# Designing a minibinder against a YhcG N-terminal domain-containing protein

An arginine sits on a loop beside a patch of hydrophobic helical side chains. This is the binding site on our target, a YhcG N-terminal domain-containing protein from Bacillota.

Target sequence: MDEIYAIGKVICQRPEKGAAVAAAEFLQANFPDRTGFSPRNVRRMRDFYRTYENDQRLLRLAMKIGWTLNVVIMEAELTSVQRISCLQRAAAERLSKKKLLEIILNDAFAEKPIDEPDEIC

Starting binder, 66 residues: VTEEEFEGMSRKEQIKYLKMMLRIKEMIKAILQGLMKLSGPLYLKEYQKTLNEIADYRRRIKELEQ

Computed backbone of the complex, before any changes:
């Protein structure tokens, strides 16, 4: 996770068009025995840094879980409260990707509107 | 890791930490090469700083392994 955060920091500070593609190309060329250096994944690393750079408590939680779980949490469009809950549970319970997705989906389905919008005027 | 935390680590733990930092800096070096190819020499100063840090980590690891 330290590698991901450091890569994300460099890319986040350099907003040039094509920066993630250029970074991915050279990472793959210099570390051909490593996986995970696609342009999409480099952009995810940038987003990871951006998400946690100003919240060291949440960063510590995120650093305890794997990259796959962090990608799920970031891409699930969670509120701040929901994100904290998911990080805490994933770190404490060592959740699988499948279980984490179930939890997120159940929370979204468990929320019922207090007032349903007017369906028929 | 603070200087105090590093000094409190065992020799094996210190070597492991420095090797992790070296890997990170080598990845940053590769990224800066890519960014300079894209945008020209804008990052040359940062690239040179990264090279110096890599050399320093390699020296420190060698000293601890002796």
């Amino acid at each position: 996770m330290d590698e991901i955060y450091a890569i994300g920091k460099v890319i986040c500070q350099r907003p040039e068009k094509g920066a993630a593609v250029a970074a991915a190309e050279f990472l793959q060329a210099n570390f051909p025995d490593r996986t995970g250096f696609s342009p999409r994944n480099v952009r995810r690393m940038r987003d990871f840094y951006r998400t946690y750079e100003n919240d060291q408590r949440l960063l510590r939680l995120a650093m305890k879980i794997g990259w796959t779980l962090n990608v799920v949490i970031m891409e699930a469009e969670l509120t701040s409260v929901q994100r904290i809950s998911c990080l805490q549970r994933a770190a404490a319970e060592r959740l699988s990707k499948k279980k984490l997705l179930e939890i997120i989906l159940n929370d979204a389905f468990a929320e019922k509107p207090i007032d349903e919008p007017d369906e028929i005027c | 890791v603070t200087e105090e935390e590093f000094e409190g680590m065992s020799r094996k733990e210190q070597i492991k930490y420095l090797k992790m930092m070296l890997r990170i800096k080598e990845m940053i070096k590769a990224i800066l090469q890519g960014l300079m190819k894209l945008s020209g020499p804008l990052y040359l100063k940062e690239y040179q700083k990264t090279l110096n840090e890599i050399a320093d980590y390699r020296r420190r690891i060698k000293e601890l392994e002796q």

All structures are computed, and each binding change reflects how a structure prediction model rates the interface, not a measurement. Mutations are always in the binder, and each variant is built on and compared with the baseline, the best design so far.

## 1. Glu3Lys/Glu46Asp

Q: Binder Glu3, in helix 1, has no stable target contact, while Glu46, in helix 3, forms a salt bridge with target Arg14. What do Glu3Lys/Glu46Asp do?

A: The variant scores above the starting design and becomes the baseline. Lys3 also lacks stable contacts, Asp46 keeps the bridge, and binder Leu32 now meets Arg14. Neither mutation can be credited alone.

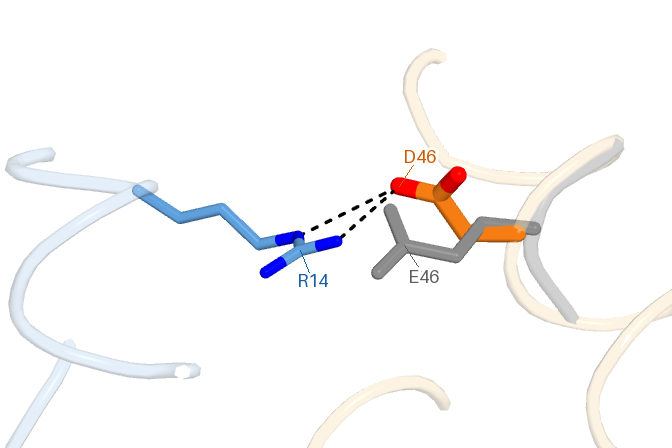
Glu46Asp beside target Arg14, with the old side chain gray, the new one orange and target residues blue. Each close-up shows one of several predicted models, with close polar atoms joined by dashes; the text counts only contacts that most of the models share.

## 2. Ile24Leu/Glu26Asn

Q: On binder helix 2, Ile24 rests against target Asp2 and Glu3, and Glu26 against Phe31. How does Ile24Leu/Glu26Asn fare?

A: It scores below the baseline. Leu24 trades target Asp2 for Ala6, and Asn26 still touches Phe31. Binder Arg23 now lies near target Arg34, so losing a negative charge nearby may matter.

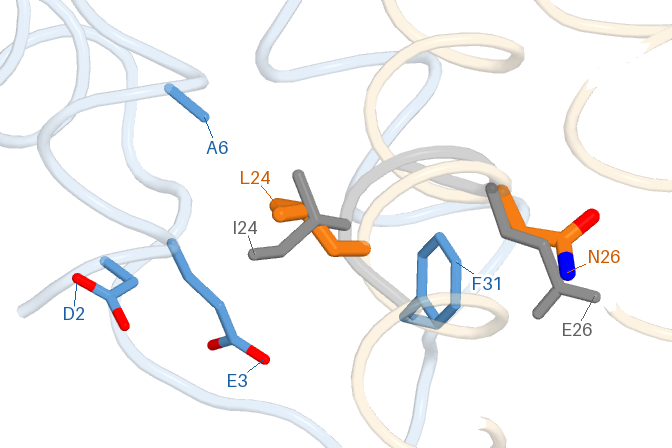
Ile24Leu/Glu26Asn with target Asp2, Glu3, Ala6 and Phe31.

## 3. Leu35Phe

Q: Leu35, further along helix 2, contacts target Arg14 and Ala19. What happens with Leu35Phe?

A: The mutation is predicted to boost binding and is carried forward. Phe35 touches target Ile11, Arg14 and Phe26, and binder Ile28 gains Ala6 and Ile7. The broad ring probably fills this hydrophobic patch better, even though binder Arg23 loses its salt bridge with target Glu3.

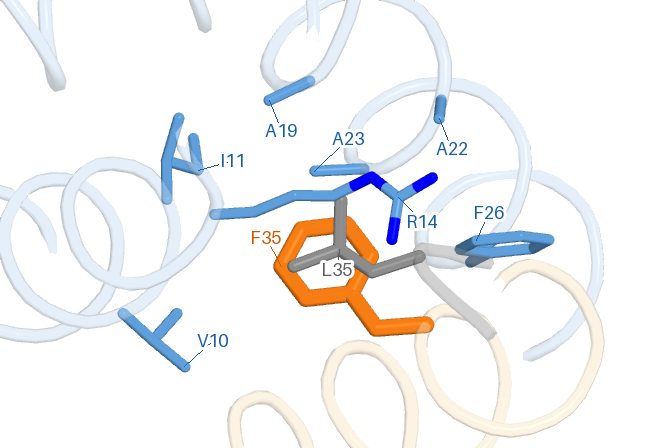
Leu35Phe among target Ile11, Arg14, Ala19 and Phe26.

## 4. Met27Ala

Q: Met27, in helix 2, lies against target Glu3, Leu27, Phe31 and Phe37. What does Met27Ala do?

A: It scores above the baseline and joins the design. Ala27 only grazes the target, while binder Glu26 regains Phe31 and Arg23 settles against Arg34. A small side chain may let the helix seat more comfortably.

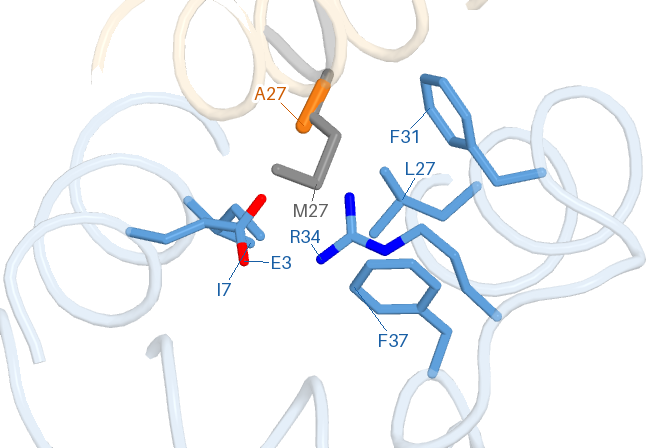
Met27Ala facing target Glu3, Leu27, Phe31 and Phe37.

## 5. Phe35Leu

Q: Phe35 now touches target Ile11, Arg14, Ala23 and Phe26. With Ala27 present, what is the effect of Phe35Leu?

A: The variant scores far below the baseline. Leu35 reaches only target Arg14 and Ala19, and binder Ile28 loses Ala6 and Ile7. The ring appears to influence how the rest of the helix sits.

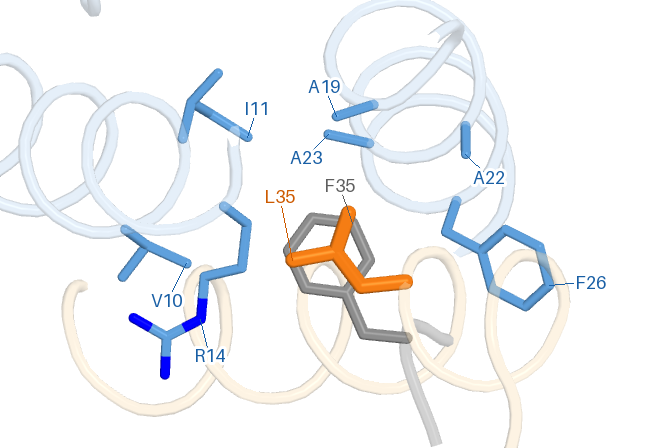
Phe35Leu with target Ile11, Arg14, Ala19 and Phe26.

## 6. Phe35Tyr

Q: Phe35Tyr adds a hydroxyl to the ring lying between target Ile11 and Phe26. What follows?

A: Predicted binding is about level, and Phe35 stays. Tyr35 keeps target Arg14 and Phe26 and hydrogen-bonds to the Ala19 backbone, but gives up Ile11 and Ala23. Gain and loss may cancel.

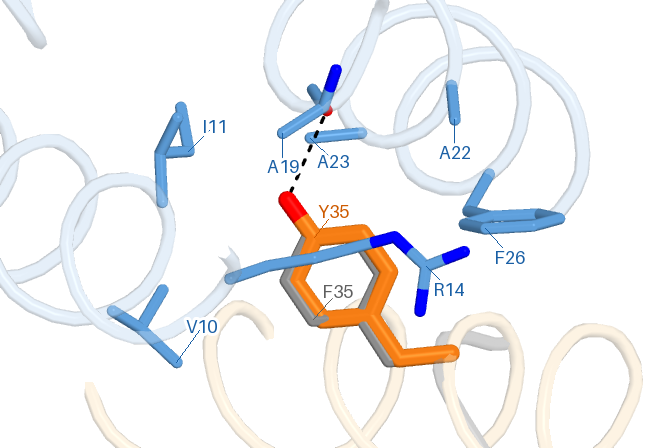
Phe35Tyr near target Arg14, Ala19 and Phe26.

## 7. Ala27Ile/Tyr43Glu

Q: Ala27 brushes target Glu3, Ile7, Leu27 and Phe31, and Tyr43, in a binder loop, leans on Gln13 and Arg14. How does Ala27Ile/Tyr43Glu compare?

A: The pair is predicted to diminish binding sharply. Ile27 presses on target Glu3, Ile7 and Phe31, and Glu43 forms a salt bridge with Arg14, but binder Arg23, Glu26 and Ile31 each lose a contact. Crowding at 27 or the missing ring at 43 could be responsible.

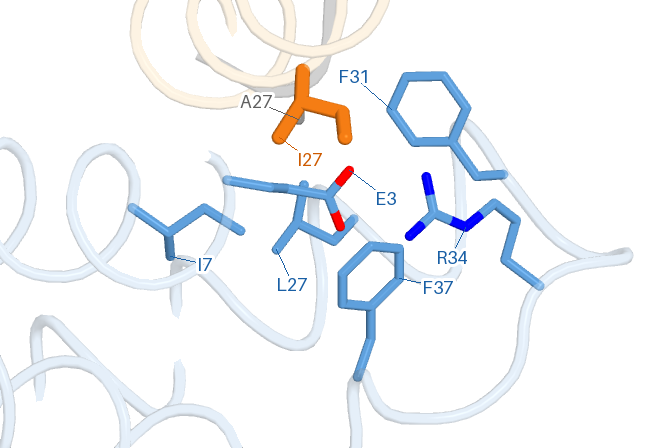
Ala27Ile with target Glu3, Ile7, Leu27 and Phe31.

## 8. Ile31Leu

Q: Ile31, midway along helix 2, nestles among target Ile7, Val10, Ala23 and Leu27. What about its isomer, in Ile31Leu?

A: Leucine scores below the baseline. It keeps the same partners, but binder Leu32 loses target Val10, Phe35 loses Ile11 and Leu38 loses Arg14. The different branching seems to displace its neighbours.

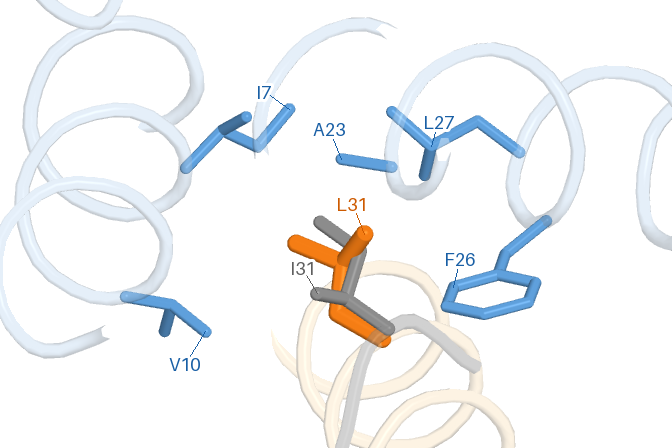
Ile31Leu among target Ile7, Val10, Ala23 and Leu27.

## 9. Glu26Arg

Q: Glu26 touches target Phe31. What does reversing its charge with Glu26Arg do?

A: It is predicted to diminish binding. Arg26 still touches Phe31, and binder Arg23 regains its salt bridge with target Glu3, so the contacts do not explain the drop. Extra positive charge in the region of target Arg34 is one possibility.

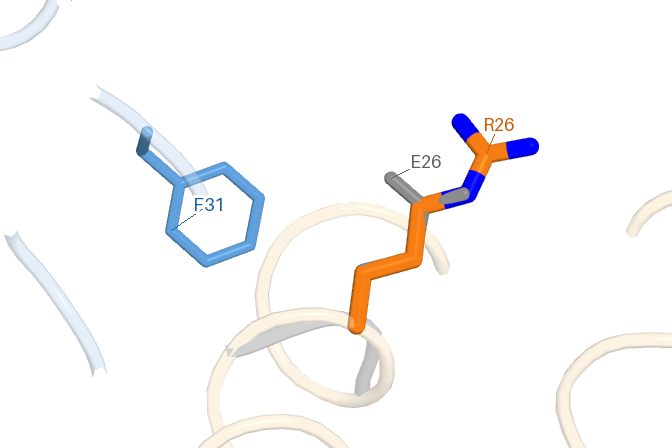
Glu26Arg beside target Phe31.

## 10. Ala27Leu

Q: Ala27 sits just short of target Glu3, Ile7, Leu27 and Phe31. How does Ala27Leu change things?

A: The result falls below the baseline. The leucine makes the contacts methionine once made, while binder Arg23 loses target Arg34 and Glu26 loses Phe31. Bulk here probably props the helix away.

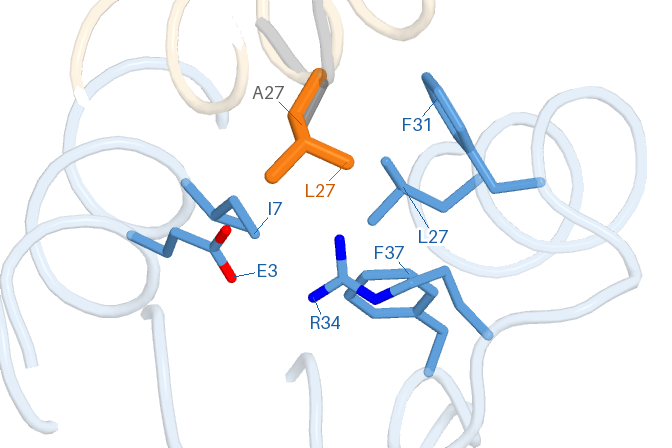
Ala27Leu facing target Glu3, Leu27, Phe31 and Phe37.

## 11. Ile24Thr/Ile31Thr

Q: Ile24 contacts target Asp2 and Glu3, and Ile31 contacts Ile7, Val10, Ala23 and Leu27. What comes of Ile24Thr/Ile31Thr?

A: Together they score far below the baseline. Thr24 keeps only target Glu3, and Thr31 only Val10 and Ala23. Threonine is branched like isoleucine but smaller and polar, likely a poor match for the hydrophobic surface at 31, though neither mutation is isolated.

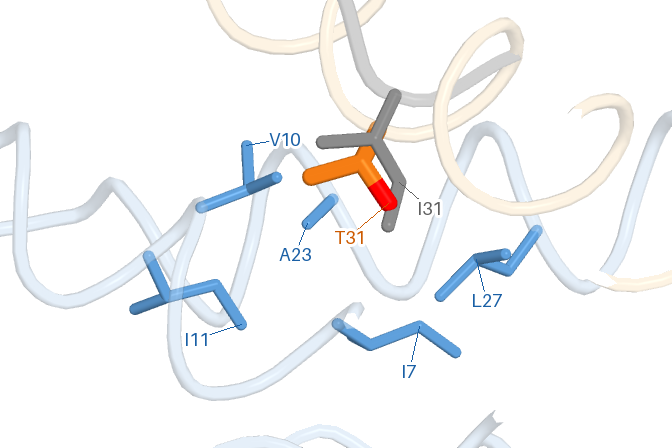
Ile31Thr with target Ile7, Val10, Ala23 and Leu27.

## 12. Arg23Gln/Gly34Arg

Q: On helix 2, Arg23 lies against target Arg34 despite their like charges, and Gly34 skims target Phe26. What does Arg23Gln/Gly34Arg do?

A: Predicted binding diminishes greatly. The binder can no longer be placed with confidence, so new contacts cannot be read. Arginine may not fit where glycine faced Phe26, but the change at 23 could also contribute.

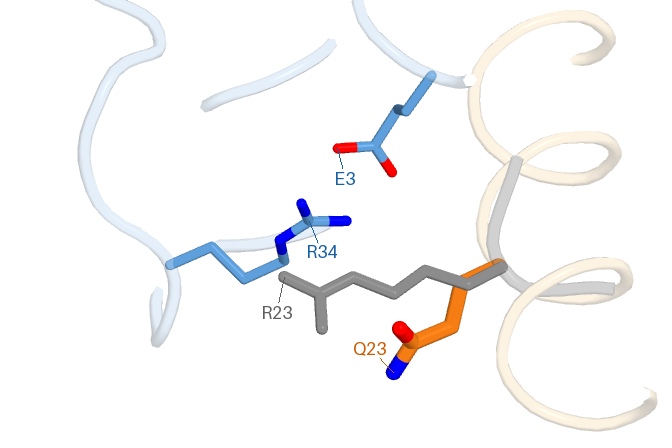
Arg23Gln with target Glu3 and Arg34.

## 13. Asp46Asn

Q: In the current baseline, Asp46 only grazes target Gln13. What is the effect of its neutral counterpart, in Asp46Asn?

A: The variant scores below the baseline, although Asn46 hydrogen-bonds to Gln13. The negative charge may be useful near target Arg14 even without a steady salt bridge.

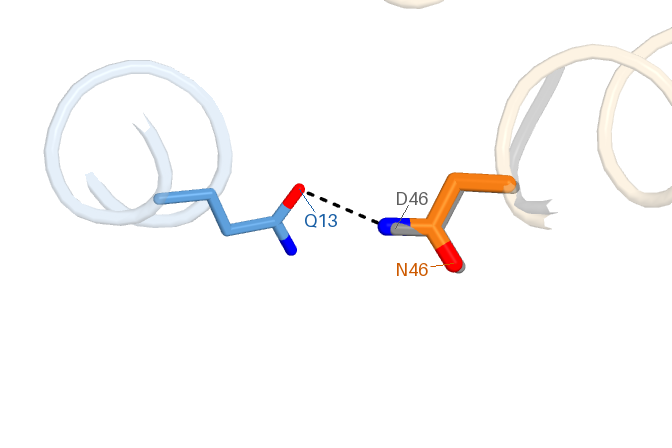
Asp46Asn beside target Gln13.

## 14. Asp46Ile

Q: Asp46Ile puts a hydrophobic side chain at that same light contact with target Gln13. How does it fare?

A: It is predicted to diminish binding greatly. Ile46 also just grazes Gln13, so contacts explain little. Isoleucine offers neither charge nor hydrogen bonding, which this polar edge may need.

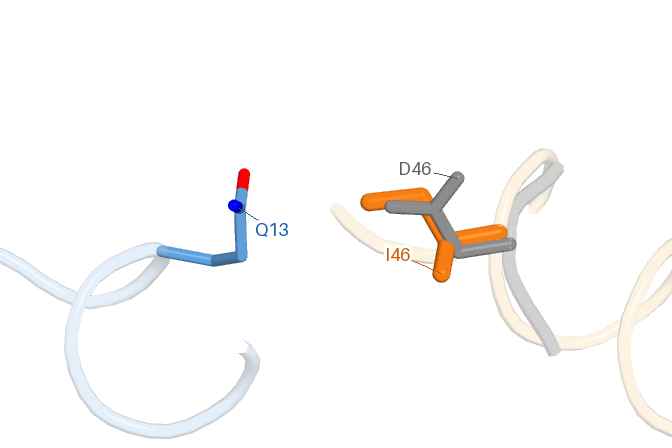
Asp46Ile next to target Gln13.

## 15. Ala30Gly

Q: Ala30, in helix 2, tucks against target Asn30 and Phe31. What happens when Ala30Gly removes its methyl group?

A: The design scores far below the baseline. Gly30 merely brushes target Phe26 and Asn30. The methyl probably fills a snug space, and glycine also tends to destabilize helices.

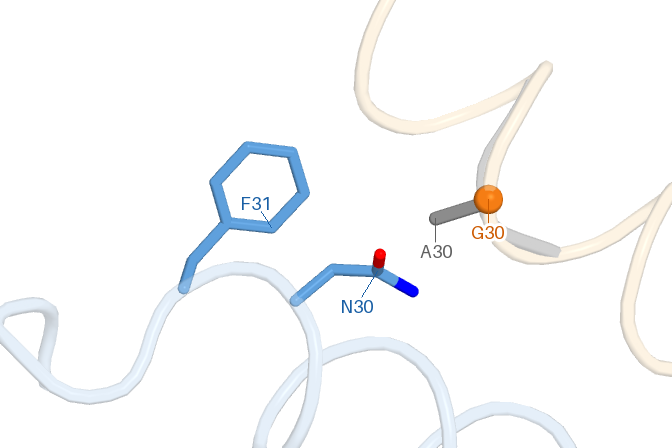
Ala30Gly facing target Asn30 and Phe31.

## 16. Phe35Gln

Q: The Phe35 ring spans target Ile11, Arg14, Ala23 and Phe26. What does Phe35Gln do?

A: Binding is predicted to diminish steeply. Gln35 makes only glancing contact with target Val10 and Phe26, and binder Ser39 loses its hydrogen bond to Arg14. A flexible polar side chain likely leaves the patch unfilled.

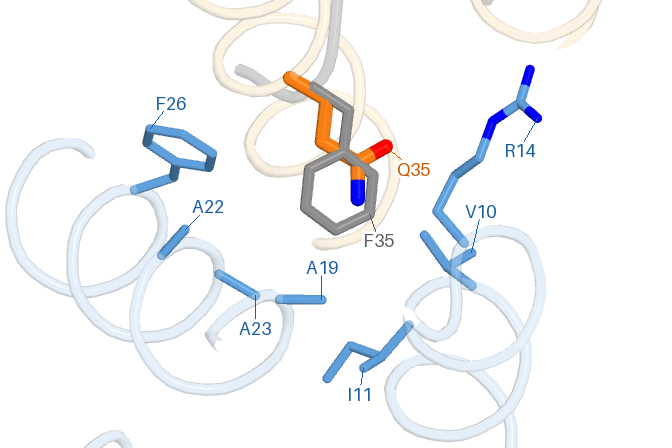
Phe35Gln with target Val10, Ile11, Arg14 and Phe26.

## 17. Ile28Lys/Asp46Gln

Q: Ile28, in helix 2, covers target Ala6, Ile7 and Val10, while Asp46 skims Gln13. Where does Ile28Lys/Asp46Gln land?

A: It scores below the baseline. Lys28 retains only target Val10, and Gln46 hydrogen-bonds to Gln13. Reduced hydrophobic cover and the lost acid are both plausible causes.

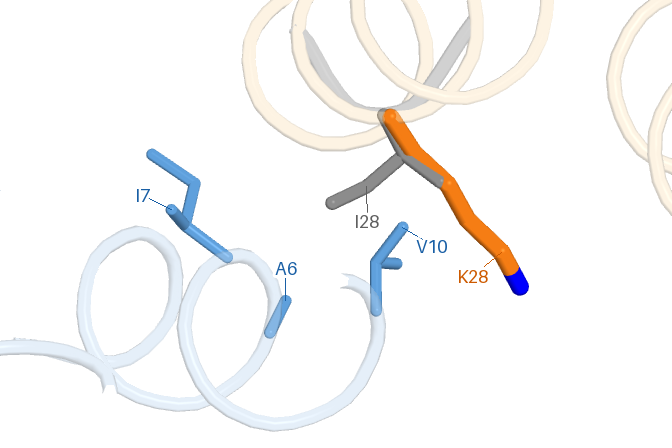
Ile28Lys against target Ala6, Ile7 and Val10.

## 18. Ile24Phe/Leu38Ala

Q: Ile24 touches target Asp2 and Glu3, and Leu38, late in helix 2, touches Arg14 and Phe26. What follows from Ile24Phe/Leu38Ala?

A: This variant drops far below the baseline. Phe24 adds target Ala6, but Ala38 loses Phe26 and scarcely reaches Arg14. The gap at 38 may be the cost, though the ring at 24 could also fit poorly.

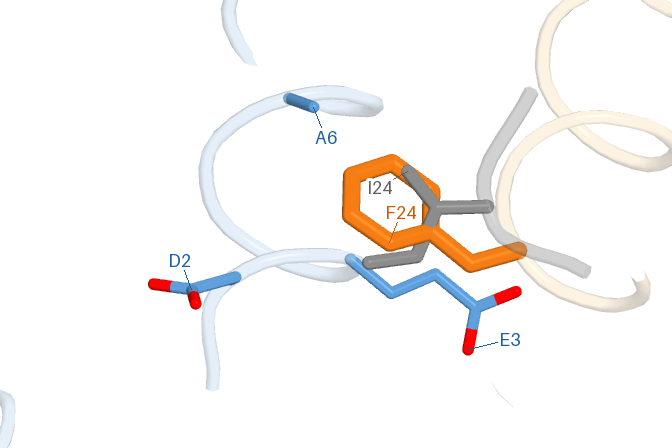
Ile24Phe with target Asp2, Glu3 and Ala6.

## 19. Ile24Thr/Phe35Trp

Q: Ile24 sits on target Asp2 and Glu3, and Phe35 on Ile11, Arg14, Ala23 and Phe26. How does Ile24Thr/Phe35Trp compare?

A: The pair is predicted to diminish binding. Trp35 adds target Val10 and Ala19, with a hydrogen bond to the Ala19 backbone. However, Thr24 loses Asp2, binder Ile28 and Ile31 lose Ile7, and Leu38 loses Arg14. The larger ring may shift the helix, but threonine could equally be responsible.

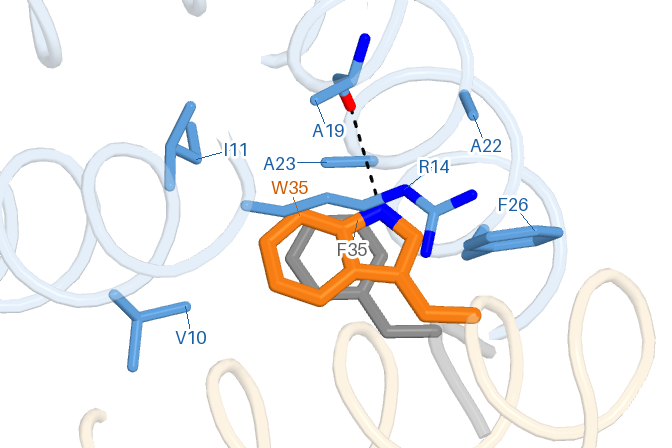
Phe35Trp among target Val10, Ile11, Arg14, Ala19, Ala23 and Phe26.

## What this target wants

The best design is variant 4, carrying Glu3Lys/Met27Ala/Leu35Phe/Glu46Asp. It scores far above the start, with a confidently predicted interface.

Final binder: VTKEEFEGMSRKEQIKYLKMMLRIKEAIKAILQGFMKLSGPLYLKDYQKTLNEIADYRRRIKELEQ

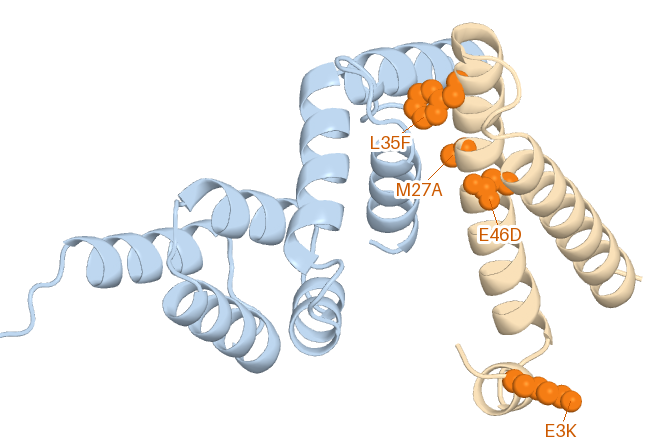
The final complex, target pale blue and binder pale orange, with side chains that differ from the start as orange spheres.

Binder helix 2 carries the interface. The predictions favor phenylalanine or tyrosine at 35, against target Arg14 and Phe26, and isoleucine at 31, against Ile7, Val10, Ala23 and Leu27. They favor alanine at 27 and 30, near target Phe31, and acidic side chains at 26 and 46. Keeping binder Ile24, Ile28, Gly34, Leu38, Arg23 and Tyr43 also looks prudent, although these were changed only in pairs.

By the same predictions, avoid bulk at 27, glycine at 30, leucine or glutamine at 35, arginine at 26 and loss of the charge at 46. Judge each mutation by how the whole helix sits, since an added contact at one position often comes with losses at others.